Design review of a minibinder against FdtC

The surface of FdtC from Enterobacterales that this binder covered spans strands bearing aromatic, polar and charged side chains, the loops beside them, and a helical region with several hydrophobic residues. The binder was a 64-residue minibinder that met this surface with two helices, a short stretch of strand and a C-terminal tail. All structures were modeled, so every effect on binding is a prediction rather than a measurement.

Target sequence: MLKLVEYDRTFLDLSMKWLSDPEIASLVMVPSFTKVQQECFFNSLPTRENYYIKGLIYNGYPIGAAGIKNIYKEKGEYWGYIGEKQFWGKGIGKDIIRLIINNAKILGLTSLYLNVHRDNERAQKLYEKYGFIRMSVRGSVILMERSI

Starting binder sequence: MSSESAEVRELRRLWRRYLRLLRRYGDGESFSPEEEEVFDFFYARGYWFDERTGDLGQDFHFKF

A model of the two together, with the target as the first chain:
């Protein structure tokens, strides 16, 4: 069973492992950070109004993170990843986005958008199943949006 | 606030412009080359500007 939990130092430390893997790092599109920058990011979280992050627990195991970034004027951008590769391909992605959509409602957002690579047809179909509509293409990336 | 540097004032101006671009991005609008440059300074690098402190922070975990 998938749960959203507070993003604490356990998840910050695990993200160092997950994001050092080039395969995962390329999927999260995160620039290389110094340890100081990561601590600054973590310490900023309690006061952030434009950034929502949760840790992912699957059957008691920390497996990744997800959230909503760039929150502005009641819109936000969905993001998420599974950092523990043994949990890829198990249909967990649908549970992540469903839980984040529910939290977007609680946050009072009126829409969510996301970016997906044009070659990632599996993710595109998943997002369409959960109500996202293709809005535009920017290079190799498709912007999709849904109402809340 | 007479203590705010010229650099911080410019970042604040660019950040506020970025927020307007960010809304248009969420609506699926395309940008001019100049708009793309301003947008990507923040968006592609994960930068955010804290208007309360004048600090530039950097996020990770932003992903399609």
């Amino acid at each position: 069973m998938l749960k959203l939990v507070e993003y604490d130092r356990t998840f910050l430390d695990l993200s160092m492992k997950w994001l050092s893997d080039p395969e995962i790092a390329s999927l999260v599109m995160v620039p290389s950070f110094t340890k100081v920058q990561q601590e600054c990011f973590f310490n900023s979280l309690p006061t952030r109004e434009n950034y929502y992050i949760k840790g992912l627990i699957y059957n008691g195991y920390p497996i990744g993170a997800a959230g909503i970034k760039n929150i502005y004027k009641e819109k936000g951008e969905y993001w998420g990843y599974i950092g523990e590769k043994q949990f890829w391909g198990k249909g967990i992605g649908k549970d992540i986005i469903r839980l984040i959509i529910n939290n977007a409602k609680i946050l009072g957002l009126t829409s969510l958008y996301l970016n997906v690579h044009r070659d990632n047809e599996r993710a595109q179909k998943l997002y369409e199943k959960y109500g996202f509509i293709r809005m535009s293409v920017r290079g190799s990336v498709i912007l999709m949006e849904r109402s809340i | 606030m007479s203590s705010e540097s010229a650099e911080v004032r410019e970042l604040r101006r660019l950040w506020r412009r970025y927020l307007r671009l960010l809304r248009r991005y969420g609506d699926g609008e395309s940008f001019s080359p100049e708009e793309e440059e301003v947008f990507d300074f923040f968006y592609a690098r994960g930068y955010w500007f804290d208007e309360r402190t004048g600090d530039l922070g950097q996020d990770f975990h932003f992903k399609f």

Each round mutated the best binder so far, called the parent, and was judged against it.

In round 1, the R23S/Q58R variant lost predicted affinity. Binder Arg23, in the first helix, had rested against target Tyr72 and Lys73, while binder Gln58, in the second strand, had only grazed target Pro31, Gln37 and Phe41. The variant could not be placed reliably on the target. Serine may have been too short to keep the packing, but neither mutation was tested alone, and both were dropped.

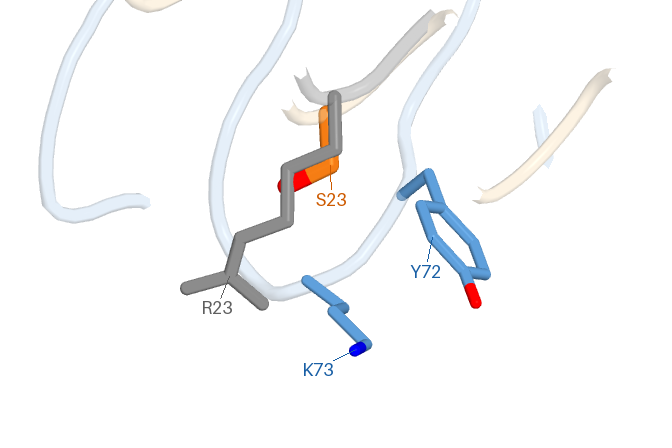
R23S is shown beside target Tyr72 and Lys73, with the old side chain in gray, the new one in orange and target residues in blue. Only one of the repeated predictions is pictured each time, with dashes for its possible hydrogen bonds; the text goes by what most predictions agree on, which may be fewer bonds.

In round 2, H61W lowered the computed affinity and was discarded. His61, in the binder's tail, had lain against target Phe41. The larger indole may not have fitted there, although the modeled complex was too uncertain to show a specific clash.

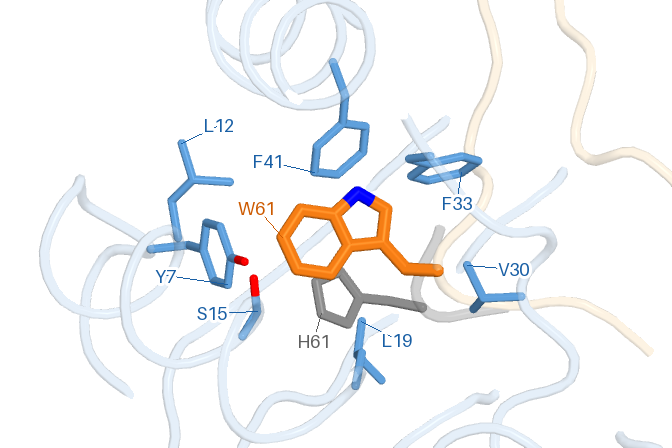
H61W is overlaid on the parent's pose, near target residues including Leu19, Val30, Phe33 and Phe41.

Carrying Y18W in round 3, the binder was predicted to bind far worse than the parent. Tyr18, in its first helix, had made only glancing contact with target Asn70, and the variant had no dependable binding position. So light a contact did not explain so large a loss. Tyrosine stayed.

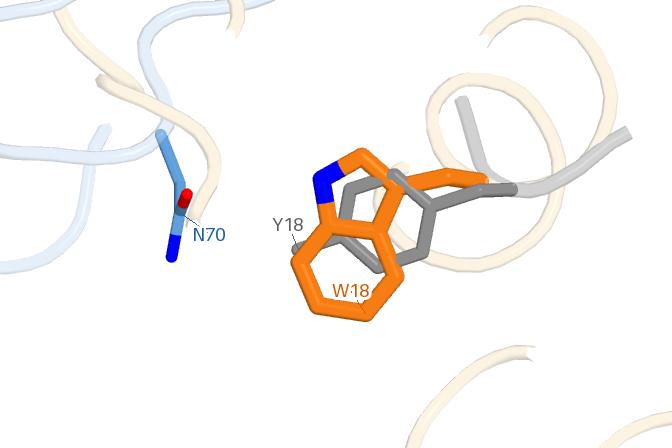
Y18W is overlaid on the parent's pose beside target Asn70.

With F39M in round 4, the design was expected to be a weaker binder than the parent. Binder Phe39, in the second helix, had leaned on target Arg138. An aromatic ring offers arginine a flat face that flexible methionine lacks, which may account for the loss, though the variant's placement was uncertain. It was not kept.

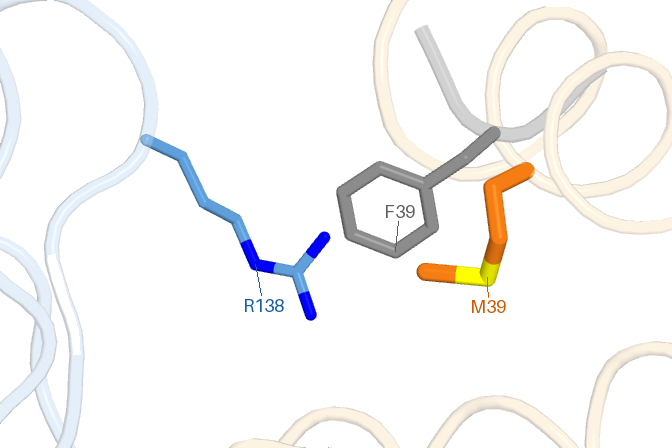
F39M is shown beside target Arg138.

With G28Q in round 5, the modeled complex seemed more loosely bound. Gly28, in a binder loop, had just brushed target Ser136 and Leu143. Glutamine might have crowded that approach or disfavored a turn open to glycine, but no reliable arrangement emerged to distinguish the two. The parent stood.

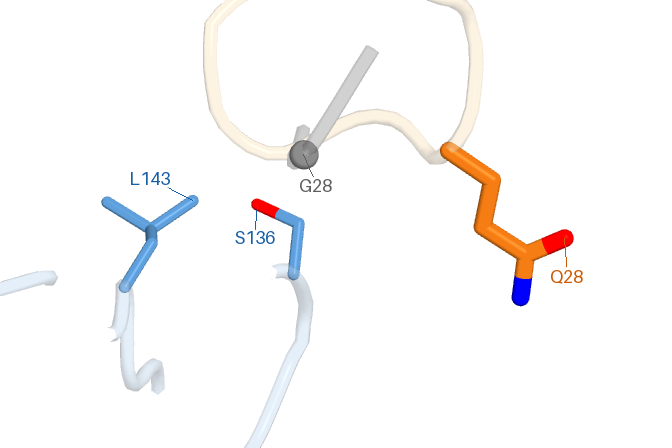
G28Q is overlaid on the parent's pose near target Ser136 and Leu143.

In round 6, the R45P variant roughly kept its predicted affinity. Arg45, in the binder's second helix, had no consistent target contact, so there was little direct interaction to lose. Proline lightly touched target Pro31, while binder Phe64 lost its packing against target Asn115. The mutation was not carried forward.

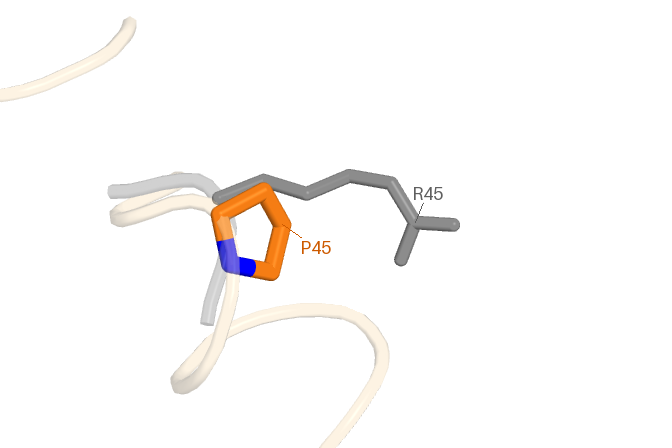
R45P is shown with no target residue near enough to draw.

In round 7, Y25T/D27S sharply lowered the computed affinity. In the binder's first helix, Tyr25 had packed against target Tyr113 and Leu143 and hydrogen-bonded to target Asn115. Binder Asp27 had formed a salt bridge with target Lys75, while also lying near the like charge of target Glu145. The variant found no convincing position and was dropped. Threonine lacks tyrosine's reach and serine lacks aspartate's charge, so either or both could have been responsible.

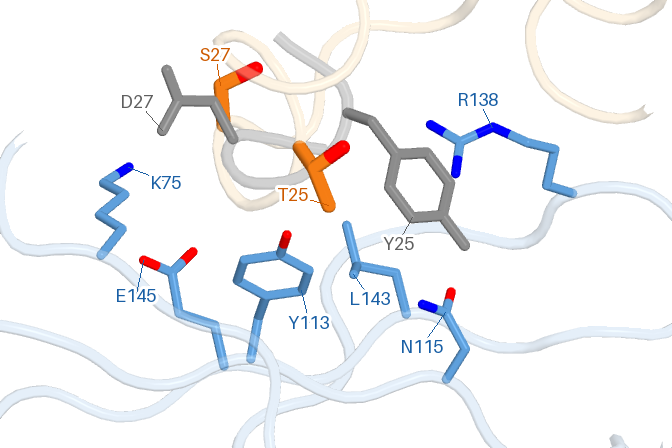
Y25T/D27S is shown with target Lys75, Tyr113, Asn115, Arg138, Leu143 and Glu145.

Carrying K63V in round 8, the binder was predicted to bind worse than the parent. Its tail residue Lys63 had lain against target Leu27 and Val28, whereas valine sat among target Tyr78, Trp79, Leu114, Asn115 and Tyr127. Binder Phe64 also traded target Asn115 for Tyr81. The end of the tail appeared to have moved to a less favorable arrangement despite its new hydrophobic neighbors, and lysine was retained.

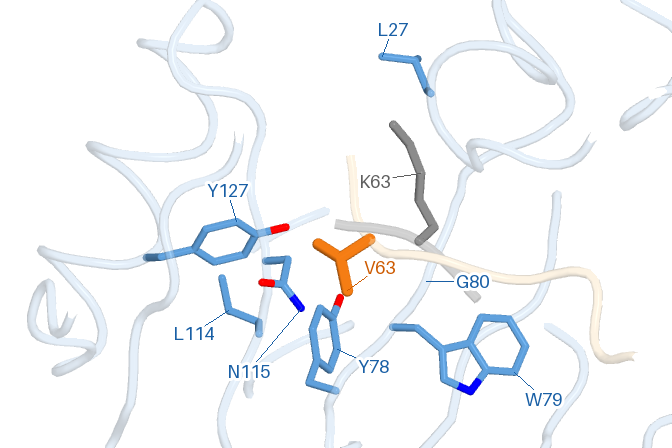
K63V is shown with target residues including Leu27, Tyr78, Trp79, Leu114, Asn115 and Tyr127.

With F39I in round 9, the design was expected to be a much weaker binder than the parent and was rejected. The ring that had met target Arg138 was again removed, and again the binder's position became uncertain. Together with F39M, this suggested that hydrophobicity alone was insufficient. Isoleucine's branching near the backbone may also have suited the helix less well than methionine.

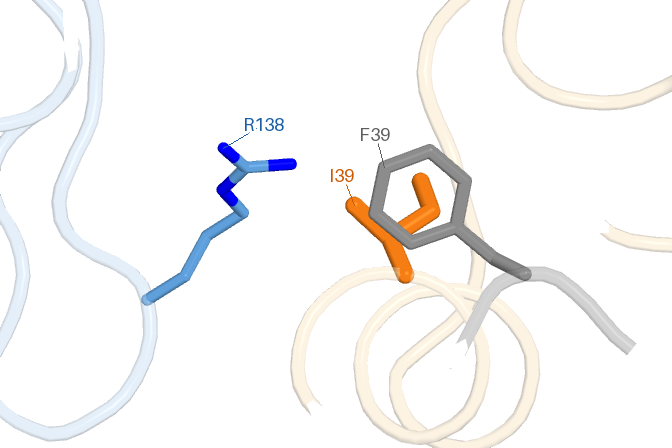
F39I is shown beside target Arg138.

With F62P in round 10, the modeled complex seemed more tightly bound. Phe62, in the binder's tail, had only skimmed target Val28, Met29, Lys69 and Trp79, but proline nestled against target Leu27, Trp79 and Tyr81. Its compact ring pairs well with aromatic faces and restricts the backbone, so it plausibly both fitted better and steadied the tail. This variant became the parent.

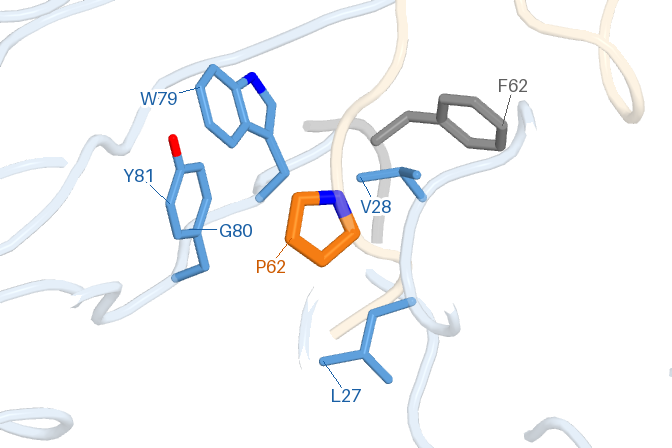
F62P is shown with the earlier binder overlaid on the new pose, near target Leu27, Val28, Trp79, Gly80 and Tyr81.

In round 11, the R45I variant lost much of its predicted affinity and was discarded. Binder Arg45 had only grazed target Val30 in this parent, and the variant could not be positioned with confidence. The contacts did not explain the result. Because proline had been tolerated here in the earlier parent, neither lost charge nor poor helix formation was a sufficient explanation.

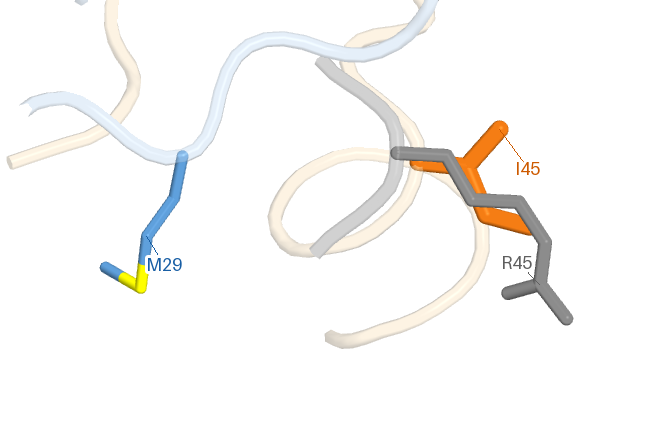
R45I is shown near target Met29.

In round 12, Y25W/R45Y greatly lowered the computed affinity, and no trustworthy complex emerged. Tryptophan probably could not reproduce the hydrogen bond from binder Tyr25 to target Asn115 while fitting against target Tyr113 and Leu143. However, binder position 45 had just proved sensitive despite its slight contact with target Val30, so the loss could not be assigned to either mutation. Neither was kept.

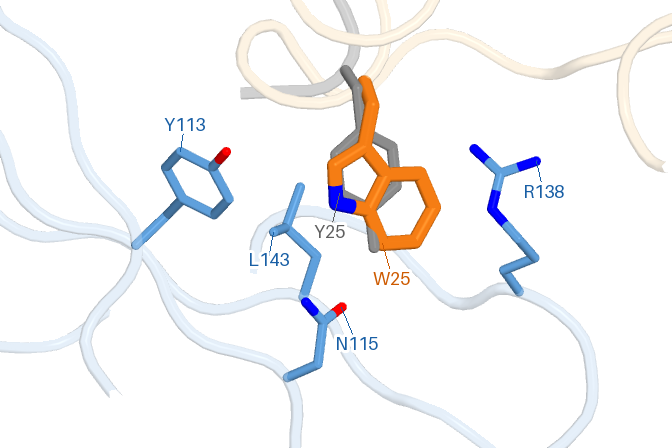
Y25W is shown with target Tyr113, Asn115, Arg138 and Leu143.

Carrying G26Y in round 13, the binder was predicted to bind better than the parent. Gly26, in its first helix, had scarcely reached target Lys75, Tyr113, Leu143 and Glu145. Tyrosine packed against target Glu77, Tyr113 and Leu143 and hydrogen-bonded to that glutamate. In exchange, binder Tyr25 lost its packing with target Tyr113, and binder Asp27 lost both its salt bridge to target Lys75 and its unfavorable proximity to target Glu145. Filling vacant space likely outweighed the losses, and G26Y joined F62P in the parent.

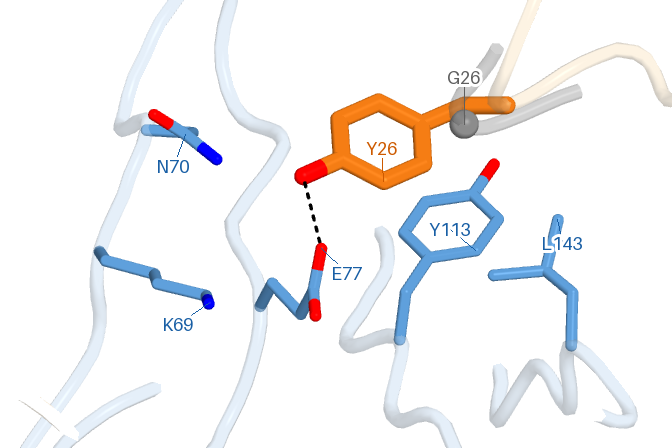
G26Y is shown with target Lys69, Asn70, Glu77, Tyr113 and Leu143.

With F64L in round 14, the design was expected to bind much as the parent did. The binder's terminal Phe64 had contacted target Asn115 and Val141, and leucine kept both while adding target His117. An aromatic ring therefore seemed unnecessary here, but with no clear gain the parent was unchanged.

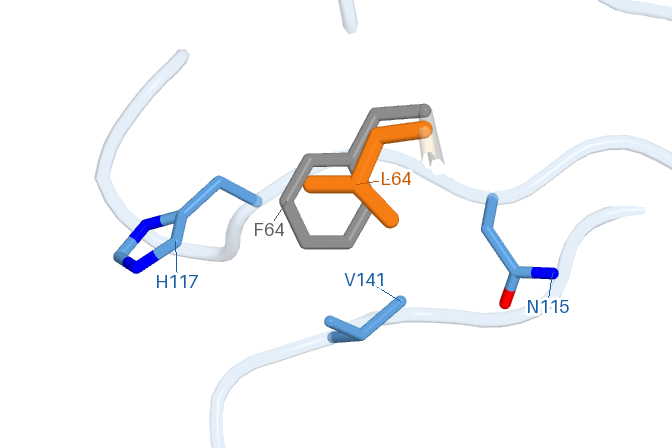
F64L is shown with target Asn115, His117 and Val141.

With F60P in round 15, the modeled complex seemed far more loosely bound. Binder Phe60 had sat in a hydrophobic cluster of target Val30, Phe33 and Phe41, whereas proline reached only Gln38 and Phe41. Further along the tail, binder His61 lost its hydrogen bond and packing with target Lys69, and binder Pro62 came away from target Trp79. Phe60 thus appeared to anchor its neighbors too, and it was retained.

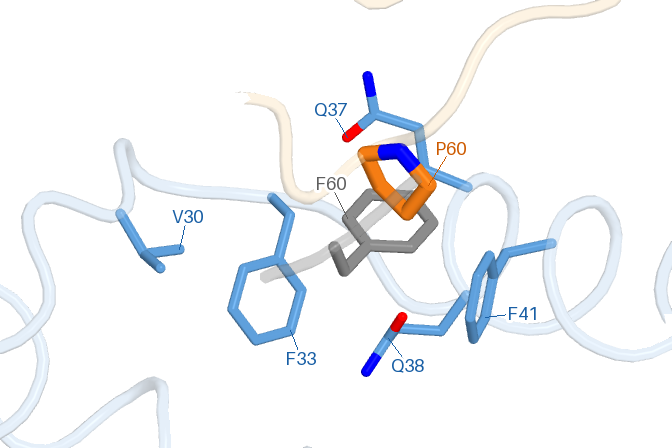
F60P is shown with target Val30, Phe33, Gln37, Gln38 and Phe41.

In round 16, the R23E/F64L variant gained predicted affinity and became the parent. Binder Arg23 had put a positive charge near target Lys73. Glutamate instead formed a salt bridge with that lysine and packed against it and target Tyr72. Binder Leu64 kept target Val141 but not Asn115. Since F64L alone had made little difference on the same parent, the charge reversal was the likely source of the gain.

Nearby contacts shifted as well. Binder Tyr26 left target Glu77, hydrogen-bonded to the backbone of target Asn70 and settled against target Lys75 and Gly76, while binder Tyr25 lost packing with target Arg138.

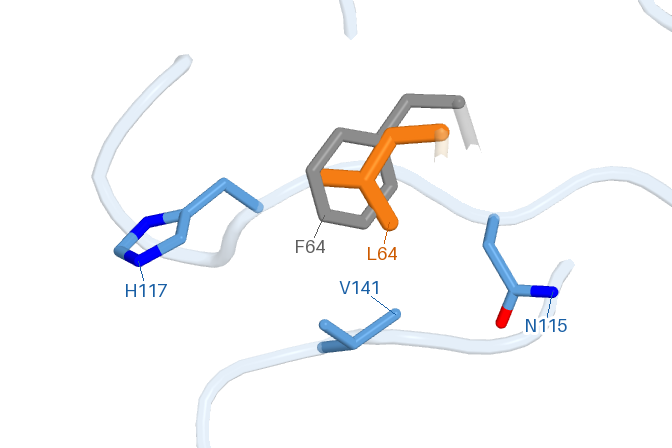
The F64L mutation of R23E/F64L is shown with target Asn115, His117 and Val141.

In round 17, E36D left the computed affinity about unchanged. Glu36, in the binder's second helix, had formed a salt bridge with target Arg138, and the shorter aspartate preserved it. Binder Tyr25 also regained its contact with that arginine. Side-chain length seemed to matter little while the charge was kept, and the mutation was not adopted.

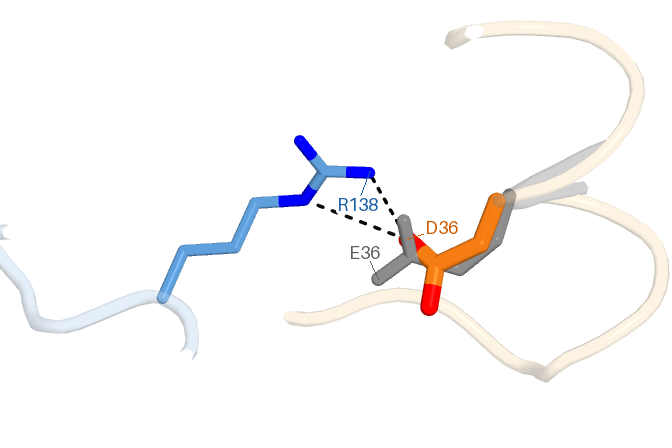
E36D is shown beside target Arg138.

The best design was therefore the one from round 16, which carried R23E/G26Y/F62P/F64L. It was predicted to bind far better than the starting binder, and its interface was modeled with confidence.

Final binder sequence: MSSESAEVRELRRLWRRYLRLLERYYDGESFSPEEEEVFDFFYARGYWFDERTGDLGQDFHPKL

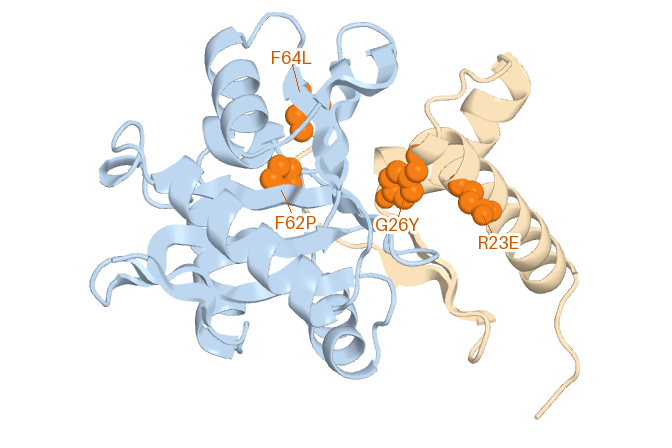
The whole final complex is shown with the target in pale blue, the binder in pale orange and the side chains that differ from the start as orange spheres.

Along the binder's first helix, the predictions favored tyrosines and acidic residues. Glu23 complemented target Lys73, and Asp27 paired with target Lys75 in the final model. Binder Tyr25 bridged target Asn115 and Leu143, binder Tyr26 filled space beside target Tyr113, and binder Tyr18 hydrogen-bonded to target Asn70. In the second helix, they favored an aromatic ring at position 39 against target Arg138, with either acid at position 36. Other contacts were present at both start and finish but went untested, including binder Asp40 with target Arg138, binder Tyr43 with target Glu77 and Asn115, and binder Trp48 and Asp59 with target Arg48.

In the binder's tail, the predictions favored Phe60 in the hydrophobic patch around target Phe33 and Phe41, histidine over tryptophan at 61, and a compact proline at 62 against target Trp79 and Tyr81. Lysine was preferred to valine at binder position 63, while leucine or phenylalanine served at 64. They argued against a positive charge facing target Lys73 and, on the binder, against removing the aromatic rings at 39 or 60, adding bulk at 18 or 28, or placing isoleucine at 45. They also favored keeping binder Tyr25, although it was only ever replaced alongside another mutation.